# Editing a nanobody against 5-formyltetrahydrofolate cyclo-ligase

The target was 5-formyltetrahydrofolate cyclo-ligase from Alphaproteobacteria.

Target sequence: MSPDDDKARVRSEARAARRAAFKAIGAASASAIAEHAMQSLGSVNGLVVAGYRASNSEVDVGLLMTALADAGATLALPVVTGANQPLIFRTWCDGDELVEGAYGIDEPCVGSLEVRPDIVLVPLLAFDAGGHRLGQGGGFYDRTLDQLRTQGNVTAVGIGFASQELDAIPHADHDQCLDAVVTEDAMIRFESINGGKT

Starting nanobody, numbered sequentially along the chain: QVQLVESGGGLVQAGGSLRLSCAASGSTSSIVFRGWYRQAPGKQRDFLAVIDTDGIAEYADSVKGRFTISRDNAKNTAYLQMNSLKVEDTAVYYCAAFILGRGRKTYWGQGTQVTVSS

Co-folded model of the target and the binder:
Amino acid sequence: MSPDDDKARVRSEARAARRAAFKAIGAASASAIAEHAMQSLGSVNGLVVAGYRASNSEVDVGLLMTALADAGATLALPVVTGANQPLIFRTWCDGDELVEGAYGIDEPCVGSLEVRPDIVLVPLLAFDAGGHRLGQGGGFYDRTLDQLRTQGNVTAVGIGFASQELDAIPHADHDQCLDAVVTEDAMIRFESINGGKT
Amino acid sequence: QVQLVESGGGLVQAGGSLRLSCAASGSTSSIVFRGWYRQAPGKQRDFLAVIDTDGIAEYADSVKGRFTISRDNAKNTAYLQMNSLKVEDTAVYYCAAFILGRGRKTYWGQGTQVTVSS
Repeated sequence: MSPDDDKARVRSEARAARRAAFKAIGAASASAIAEHAMQSLGSVNGLVVAGYRASNSEVDVGLLMTALADAGATLALPVVTGANQPLIFRTWCDGDELVEGAYGIDEPCVGSLEVRPDIVLVPLLAFDAGGHRLGQGGGFYDRTLDQLRTQGNVTAVGIGFASQELDAIPHADHDQCLDAVVTEDAMIRFESINGGKT
Repeated sequence: QVQLVESGGGLVQAGGSLRLSCAASGSTSSIVFRGWYRQAPGKQRDFLAVIDTDGIAEYADSVKGRFTISRDNAKNTAYLQMNSLKVEDTAVYYCAAFILGRGRKTYWGQGTQVTVSS
């Protein structure tokens, strides 16, 4: 069975697990995640940090994004440009008007400035100790991180509940690993995955 | 501790239906979702379906449209309704209960045999 077939099988379990965590500890986890991330990321002043607008049972990164902006980061949000394409990122300030994009996710208006992020906050269904992640299946973040990493340095920080950790995530050669994950328990860095390049 | 007991397995002809039950006992308030799996001889255990405490279900593609997971909170019981059974559905069927924690904590039932004859 291919890694893509294994991923589809595991996603159904992972959605149920994330929904359960969200219901039980979602609000408290959002606050703890913001605290852990701000303690561990170092200076973000002058950096571009791409967040996301949480949907379904994703961790709400609103508190973290506010803290990042207060610390001097420029915030950005993803925009879907087409199926099977990398995401682009546009600047966004808290309170700016959003429009519903093609995939039901709120996006910055077209007039917002397109930017390249230094840090990308990545939603996930599951992750493992090797820095692999399981996403919704559209491949957007894998293509996006591949493009960004080809063009320069970017730090991929997964955002999830501690209960979303699995023993092993099915993966293919083209899948992009996280550099770190932040949960309500801690920030975990995956330096060994990148061969010590961080 | 959570204990799980499956029932309702047996022999059925192709095209037929069975309903499996999984009764949970013990520390059941900690369960965050229930699941059904199966293992055919010589194969790995396959995921079939999960259902959370609000009744939201997810299915493996191989059984969508034929299998339905449900639950009865008052009885601490999860069910798997299996319709349009095929010989390929022959397996030992296991239920699972999942507990919140760092990673996932899973309790398994003993399994119940389902045999689909042609």

All structures and outcomes here are computed predictions of the interface, and none was tested by experiment.

## Mutant 1: E58I and R102T

Binder E58, in CDR2, lay against target S12 and formed a salt bridge with target R15, while R102 in CDR3 paired with target E165. The modelled interface deteriorated sharply, and the starting sequence remained the parent. No reliable pose emerged, plausibly because neither replacement could sustain a salt bridge.

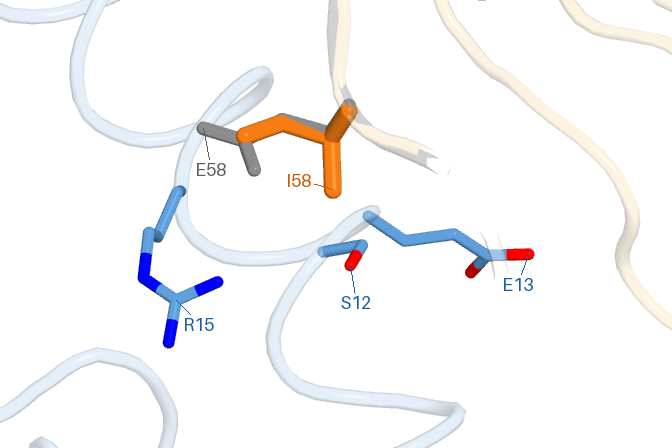
E58I overlaid on the earlier pose near target S12, E13 and R15, with the old side chain gray, the new one orange and target residues blue. Here and below, any dashes link polar atoms that lie close in one sampled model; a bond that most other predictions lack is treated as absent in the text.

## Mutant 2: D54G and G101D

In CDR2, D54 formed a salt bridge with target K23; in CDR3, G101 grazed target A162 and S163. The calculation strongly disfavored the pair, which was dropped. It could not place the binder with confidence. Losing the charge pair or crowding the glycine's position could each have been responsible.

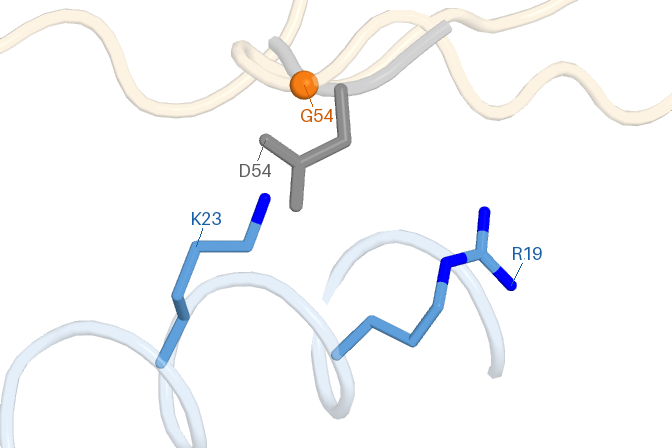
D54G beside target R19 and K23.

## Mutant 3: G103Q and T106R

Both edits fell in CDR3, where G103 made a backbone-to-backbone hydrogen bond with target A162 and T106 had no lasting contact. The modelled interface improved, and this became the parent sequence.

Q103 gave up the backbone bond and only brushed target E165 and D167. R106 formed a salt bridge with target E13, despite lying near the like-charged target R9. Binder E58 also gained a hydrogen bond to target S12, while V50 lost contact with target A16. The new salt bridge was a likely benefit, though neither edit was tested alone.

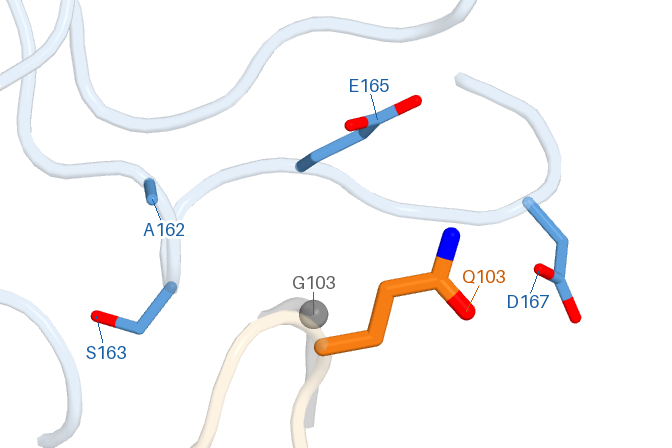
G103Q with target A162, S163, E165 and D167.

## Mutant 4: R102I and R106M

In the new parent, these CDR3 arginines formed salt bridges, R102 with target D185 and R106 with target E13. The mutant was heavily disfavored by the calculation and was discarded. No dependable pose was found, perhaps because hydrophobic side chains offered the target's carboxylates no partner.

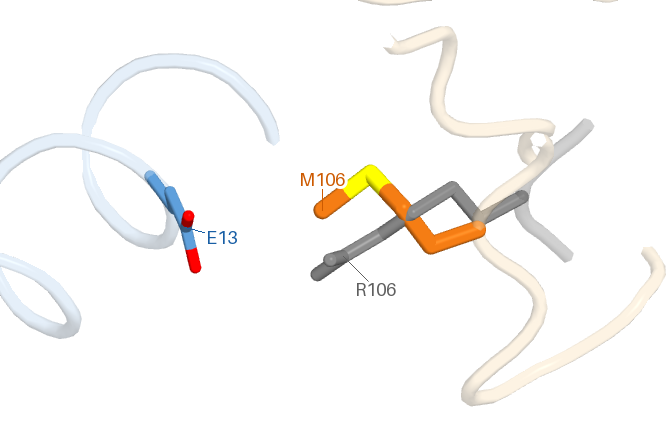
R106M beside target E13.

## Mutant 5: D52N and D54R

The CDR2 aspartates D52 and D54 paired with target R19 and K23, respectively. Replacing them caused a large deterioration in the modelled interface, so the parent stayed. The binder's placement became uncertain. Neutralizing one charge and reversing the other probably suited this basic stretch of helix poorly.

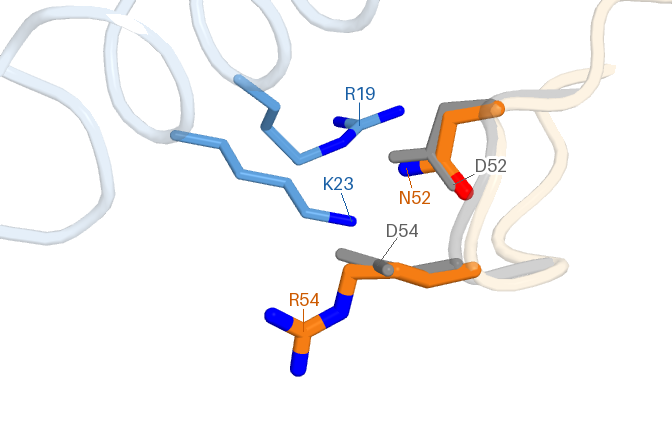
D52N and D54R overlaid on the earlier pose, with target R19 and K23.

## Mutant 6: F33Y and R106Q

F33 in CDR1 rested on target A16 and A17, and R106 paired with target E13 near R9. The calculation strongly disfavored these edits, and neither was kept. There was no trustworthy pose to inspect. An added hydroxyl may have fitted badly against the alanines, and glutamine lacked the charge for a salt bridge.

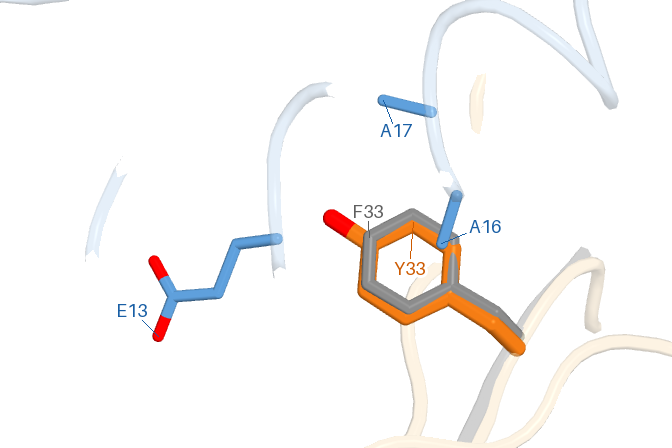
F33Y with target E13, A16 and A17.

## Mutant 7: D52V and R104K

Binder D52 formed a salt bridge with target R19, while R104 in CDR3 leaned on target A17. The modelled interface deteriorated greatly, leaving the parent unchanged. Again no convincing pose appeared. Valine removed a charge partner for the target's arginine, but the milder-looking switch to lysine could also have mattered.

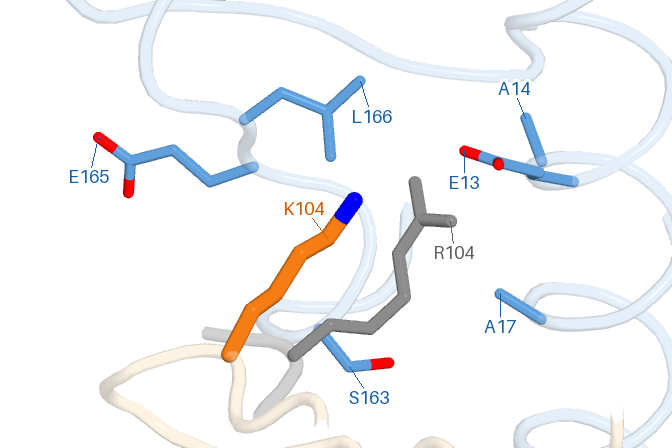
R104K overlaid on the earlier pose, near target E13, A17 and L166.

## Mutant 8: I56S and R104Y

I56 in CDR2 lay against target R19, and R104 against target A17. This combination was strongly disfavored by the calculation and set aside. With no reliable pose, the cause stayed open: serine offered little nonpolar surface to the target arginine's long side chain, while tyrosine changed both shape and charge in CDR3.

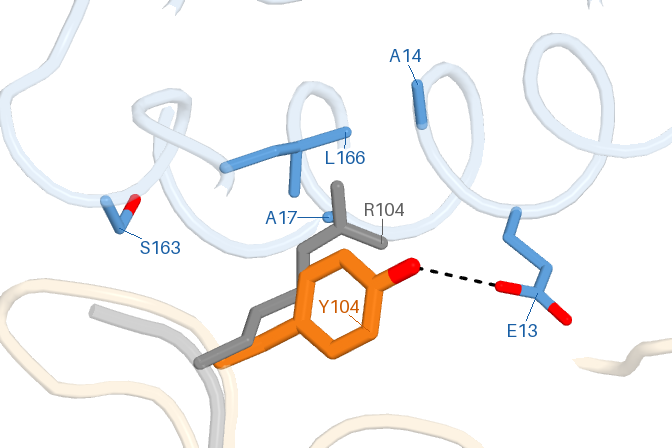
R104Y near target E13, A17, S163 and L166.

## Mutant 9: V32A

V32 in CDR1 sat against target A20. Shortening it improved the modelled interface greatly, and the mutant became the parent sequence. A32 only skimmed target A20, but binder F33 gained contact with target E13, and V50 with target S12. The smaller side chain may have let its neighbors settle more closely onto the helix.

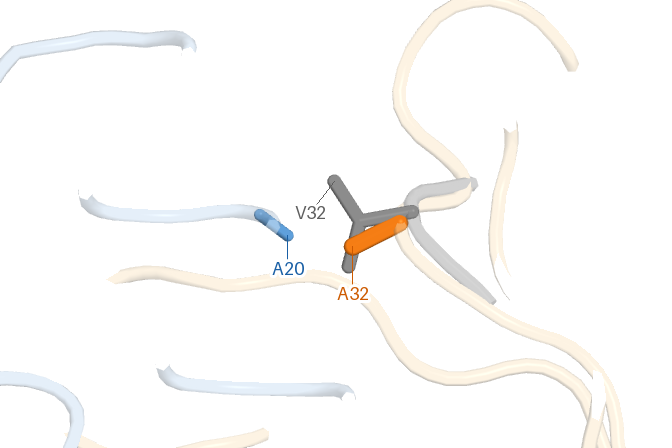
V32A beside target A20.

## Mutant 10: Q103G and R104Y

In this parent, Q103 lightly touched target E165 and D167, and R104 formed a salt bridge with target E13. The calculation favored the pair, and both edits were carried forward.

The restored G103 regained its backbone hydrogen bond with target A162, and Y104 lay against target A17 and L166. Binder G101 gained a backbone bond with target S163, and R102 paired with target E165. Glycine's flexibility and the ring's packing may have seated CDR3 together. R104Y had also appeared in mutant 8, so that result probably reflected I56S or the different surrounding sequence.

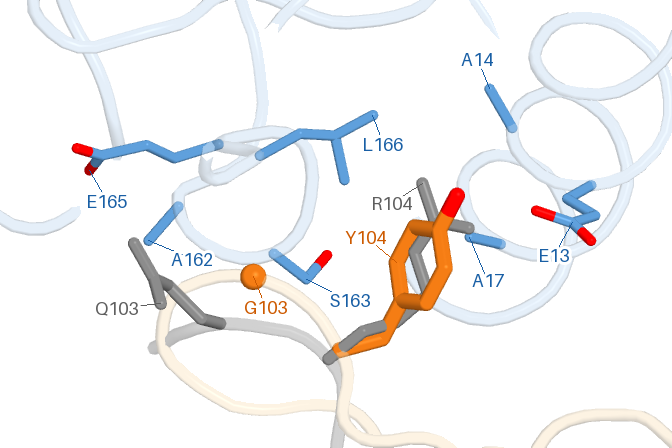
Q103G and R104Y with target A17, A162, S163, E165 and L166.

## Mutant 11: I56L

Binder I56 still rested against target R19. With leucine, the modelled interface was essentially unchanged, and the parent was retained. L56 made the same contact, although binder D54 no longer lay closely against target K23. Either branched hydrophobic side chain seemed adequate here.

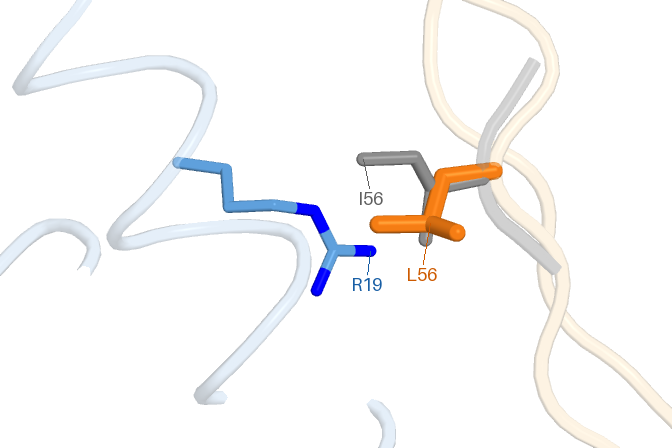
I56L beside target R19.

## Mutant 12: L100F

L100 in CDR3 nestled among target A17, A20, A21 and S163. The modelled interface deteriorated sharply, and leucine stayed. F100 kept contact with target A20 and A21 but lost A17 and S163. Binder G101 also lost its backbone bond to target S163, although Y104 gained a hydrogen bond to target E13. The rigid ring was probably too bulky and displaced the loop.

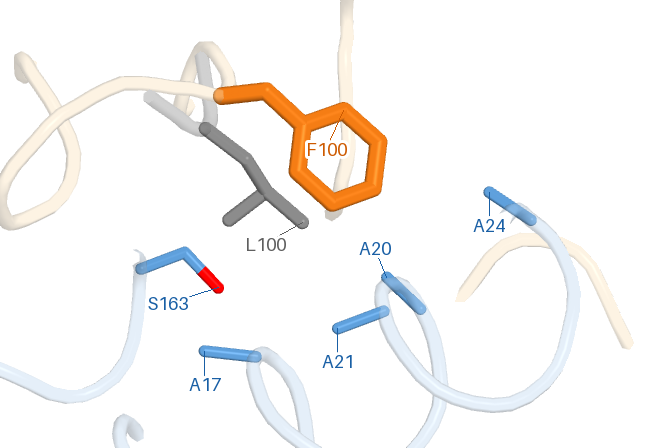
L100F with target A17, A20, A21 and S163.

## Mutant 13: V50L and G101R

V50 in CDR2 touched target S12, and G101 made its backbone bond with target S163. These edits were disfavored by the calculation and not adopted. L50 reached target S12, E13 and A16, and binder F98 and Y104 gained contacts with target E13, but R101 only grazed target S163. The lost backbone bond may have outweighed the added contacts, though the edits were not separated.

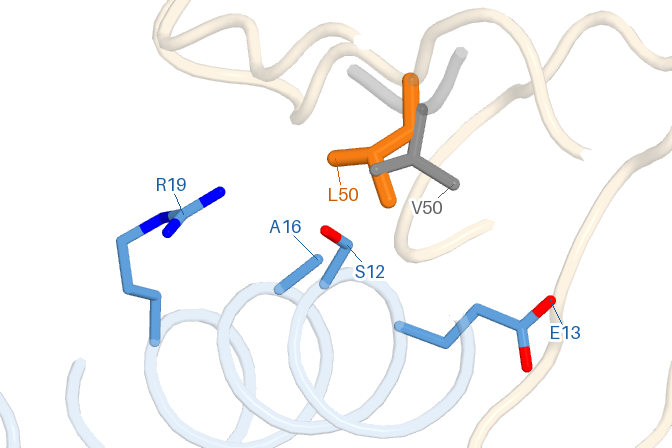
V50L with target S12, E13, A16 and R19.

## Mutant 14: E58K and Y104F

Binder E58 hydrogen-bonded to target S12 and formed salt bridges with target R15 and R19; Y104 lay against target A17 and L166. A large deterioration in the modelled interface followed, and the parent stood. No credible pose remained. Placing lysine beside the target's arginines was the likelier cause, but the missing tyrosine hydroxyl could not be ruled out.

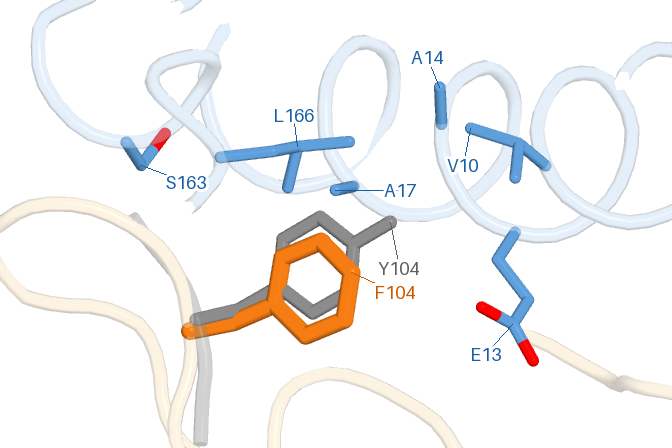
Y104F near target E13, A17 and L166.

## Mutant 15: Y104K

This edit replaced only the CDR3 ring that touched target A17 and L166. The calculation disfavored it, so tyrosine was kept. K104 lost that packing and lay near the like-charged target R9. Binder G101 and G103 lost their backbone bonds, and R106 its salt bridge with target E13. The ring thus appeared to help hold the whole loop in place.

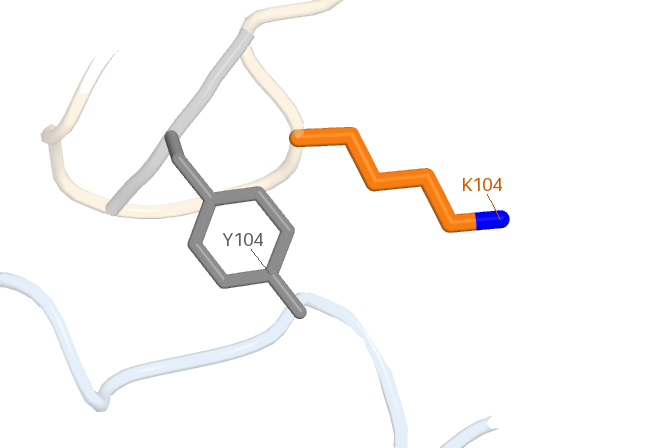
Y104K, with the old binder overlaid on the new pose and no target residue near enough to draw.

## Mutant 16: T53N and G103L

T53 in CDR2 just brushed target K23, while G103 made its backbone bond with target A162. The modelled interface deteriorated, and neither edit was kept. N53 had no lasting contact. L103 touched target E165, L166 and D167, but the backbone bonds at binder positions 101 and 103 were gone. Like glutamine earlier, leucine may have hindered the loop shape needed for those bonds, although T53N could have contributed.

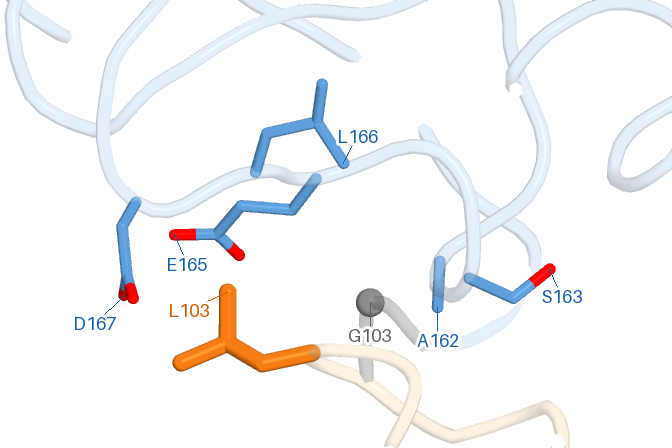
G103L with target A162, S163, E165, L166 and D167.

## What the predictions favor for this target

Mutant 10 was the best design overall. It differed from the start by V32A, R104Y and T106R, and its confidently modelled interface was strongly favored over the original.

Final sequence: QVQLVESGGGLVQAGGSLRLSCAASGSTSSIAFRGWYRQAPGKQRDFLAVIDTDGIAEYADSVKGRFTISRDNAKNTAYLQMNSLKVEDTAVYYCAAFILGRGYKRYWGQGTQVTVSS

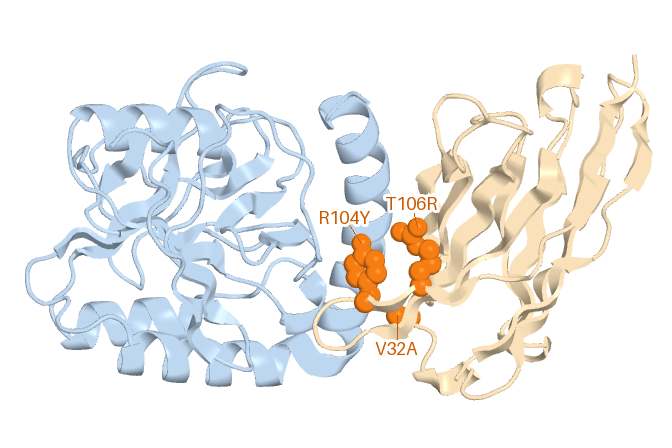
The final complex, with the target pale blue, the binder pale orange and side chains that differ from the start as orange spheres.

Along the target helix from R9 to K23, the predictions favored complementary charges: binder D52, D54 and E58 facing target R19, K23 and R15, and binder R106 facing target E13. Nonpolar side chains filled in around them, with binder F33 over target A16 and A17, isoleucine or leucine at 56 against target R19, and L100 among the target's alanines. From the framework, Y37 hydrogen-bonded to target E13 and F47 lay against target R9 and S12. Position 32 did better with alanine than valine.

At the target segment from A162 to L166, the favored CDR3 had glycines at 101 and 103 for backbone hydrogen bonds, R102 to pair with target E165, and Y104 spanning target A17 and L166.

The clearest things to avoid, each disfavored as a single edit, were phenylalanine at 100 and lysine in place of Y104. The calculation also disfavored removing or reversing the CDR2 acidic charges, neutralizing R106 and enlarging the CDR3 glycines of the final design, though that evidence came only from paired edits.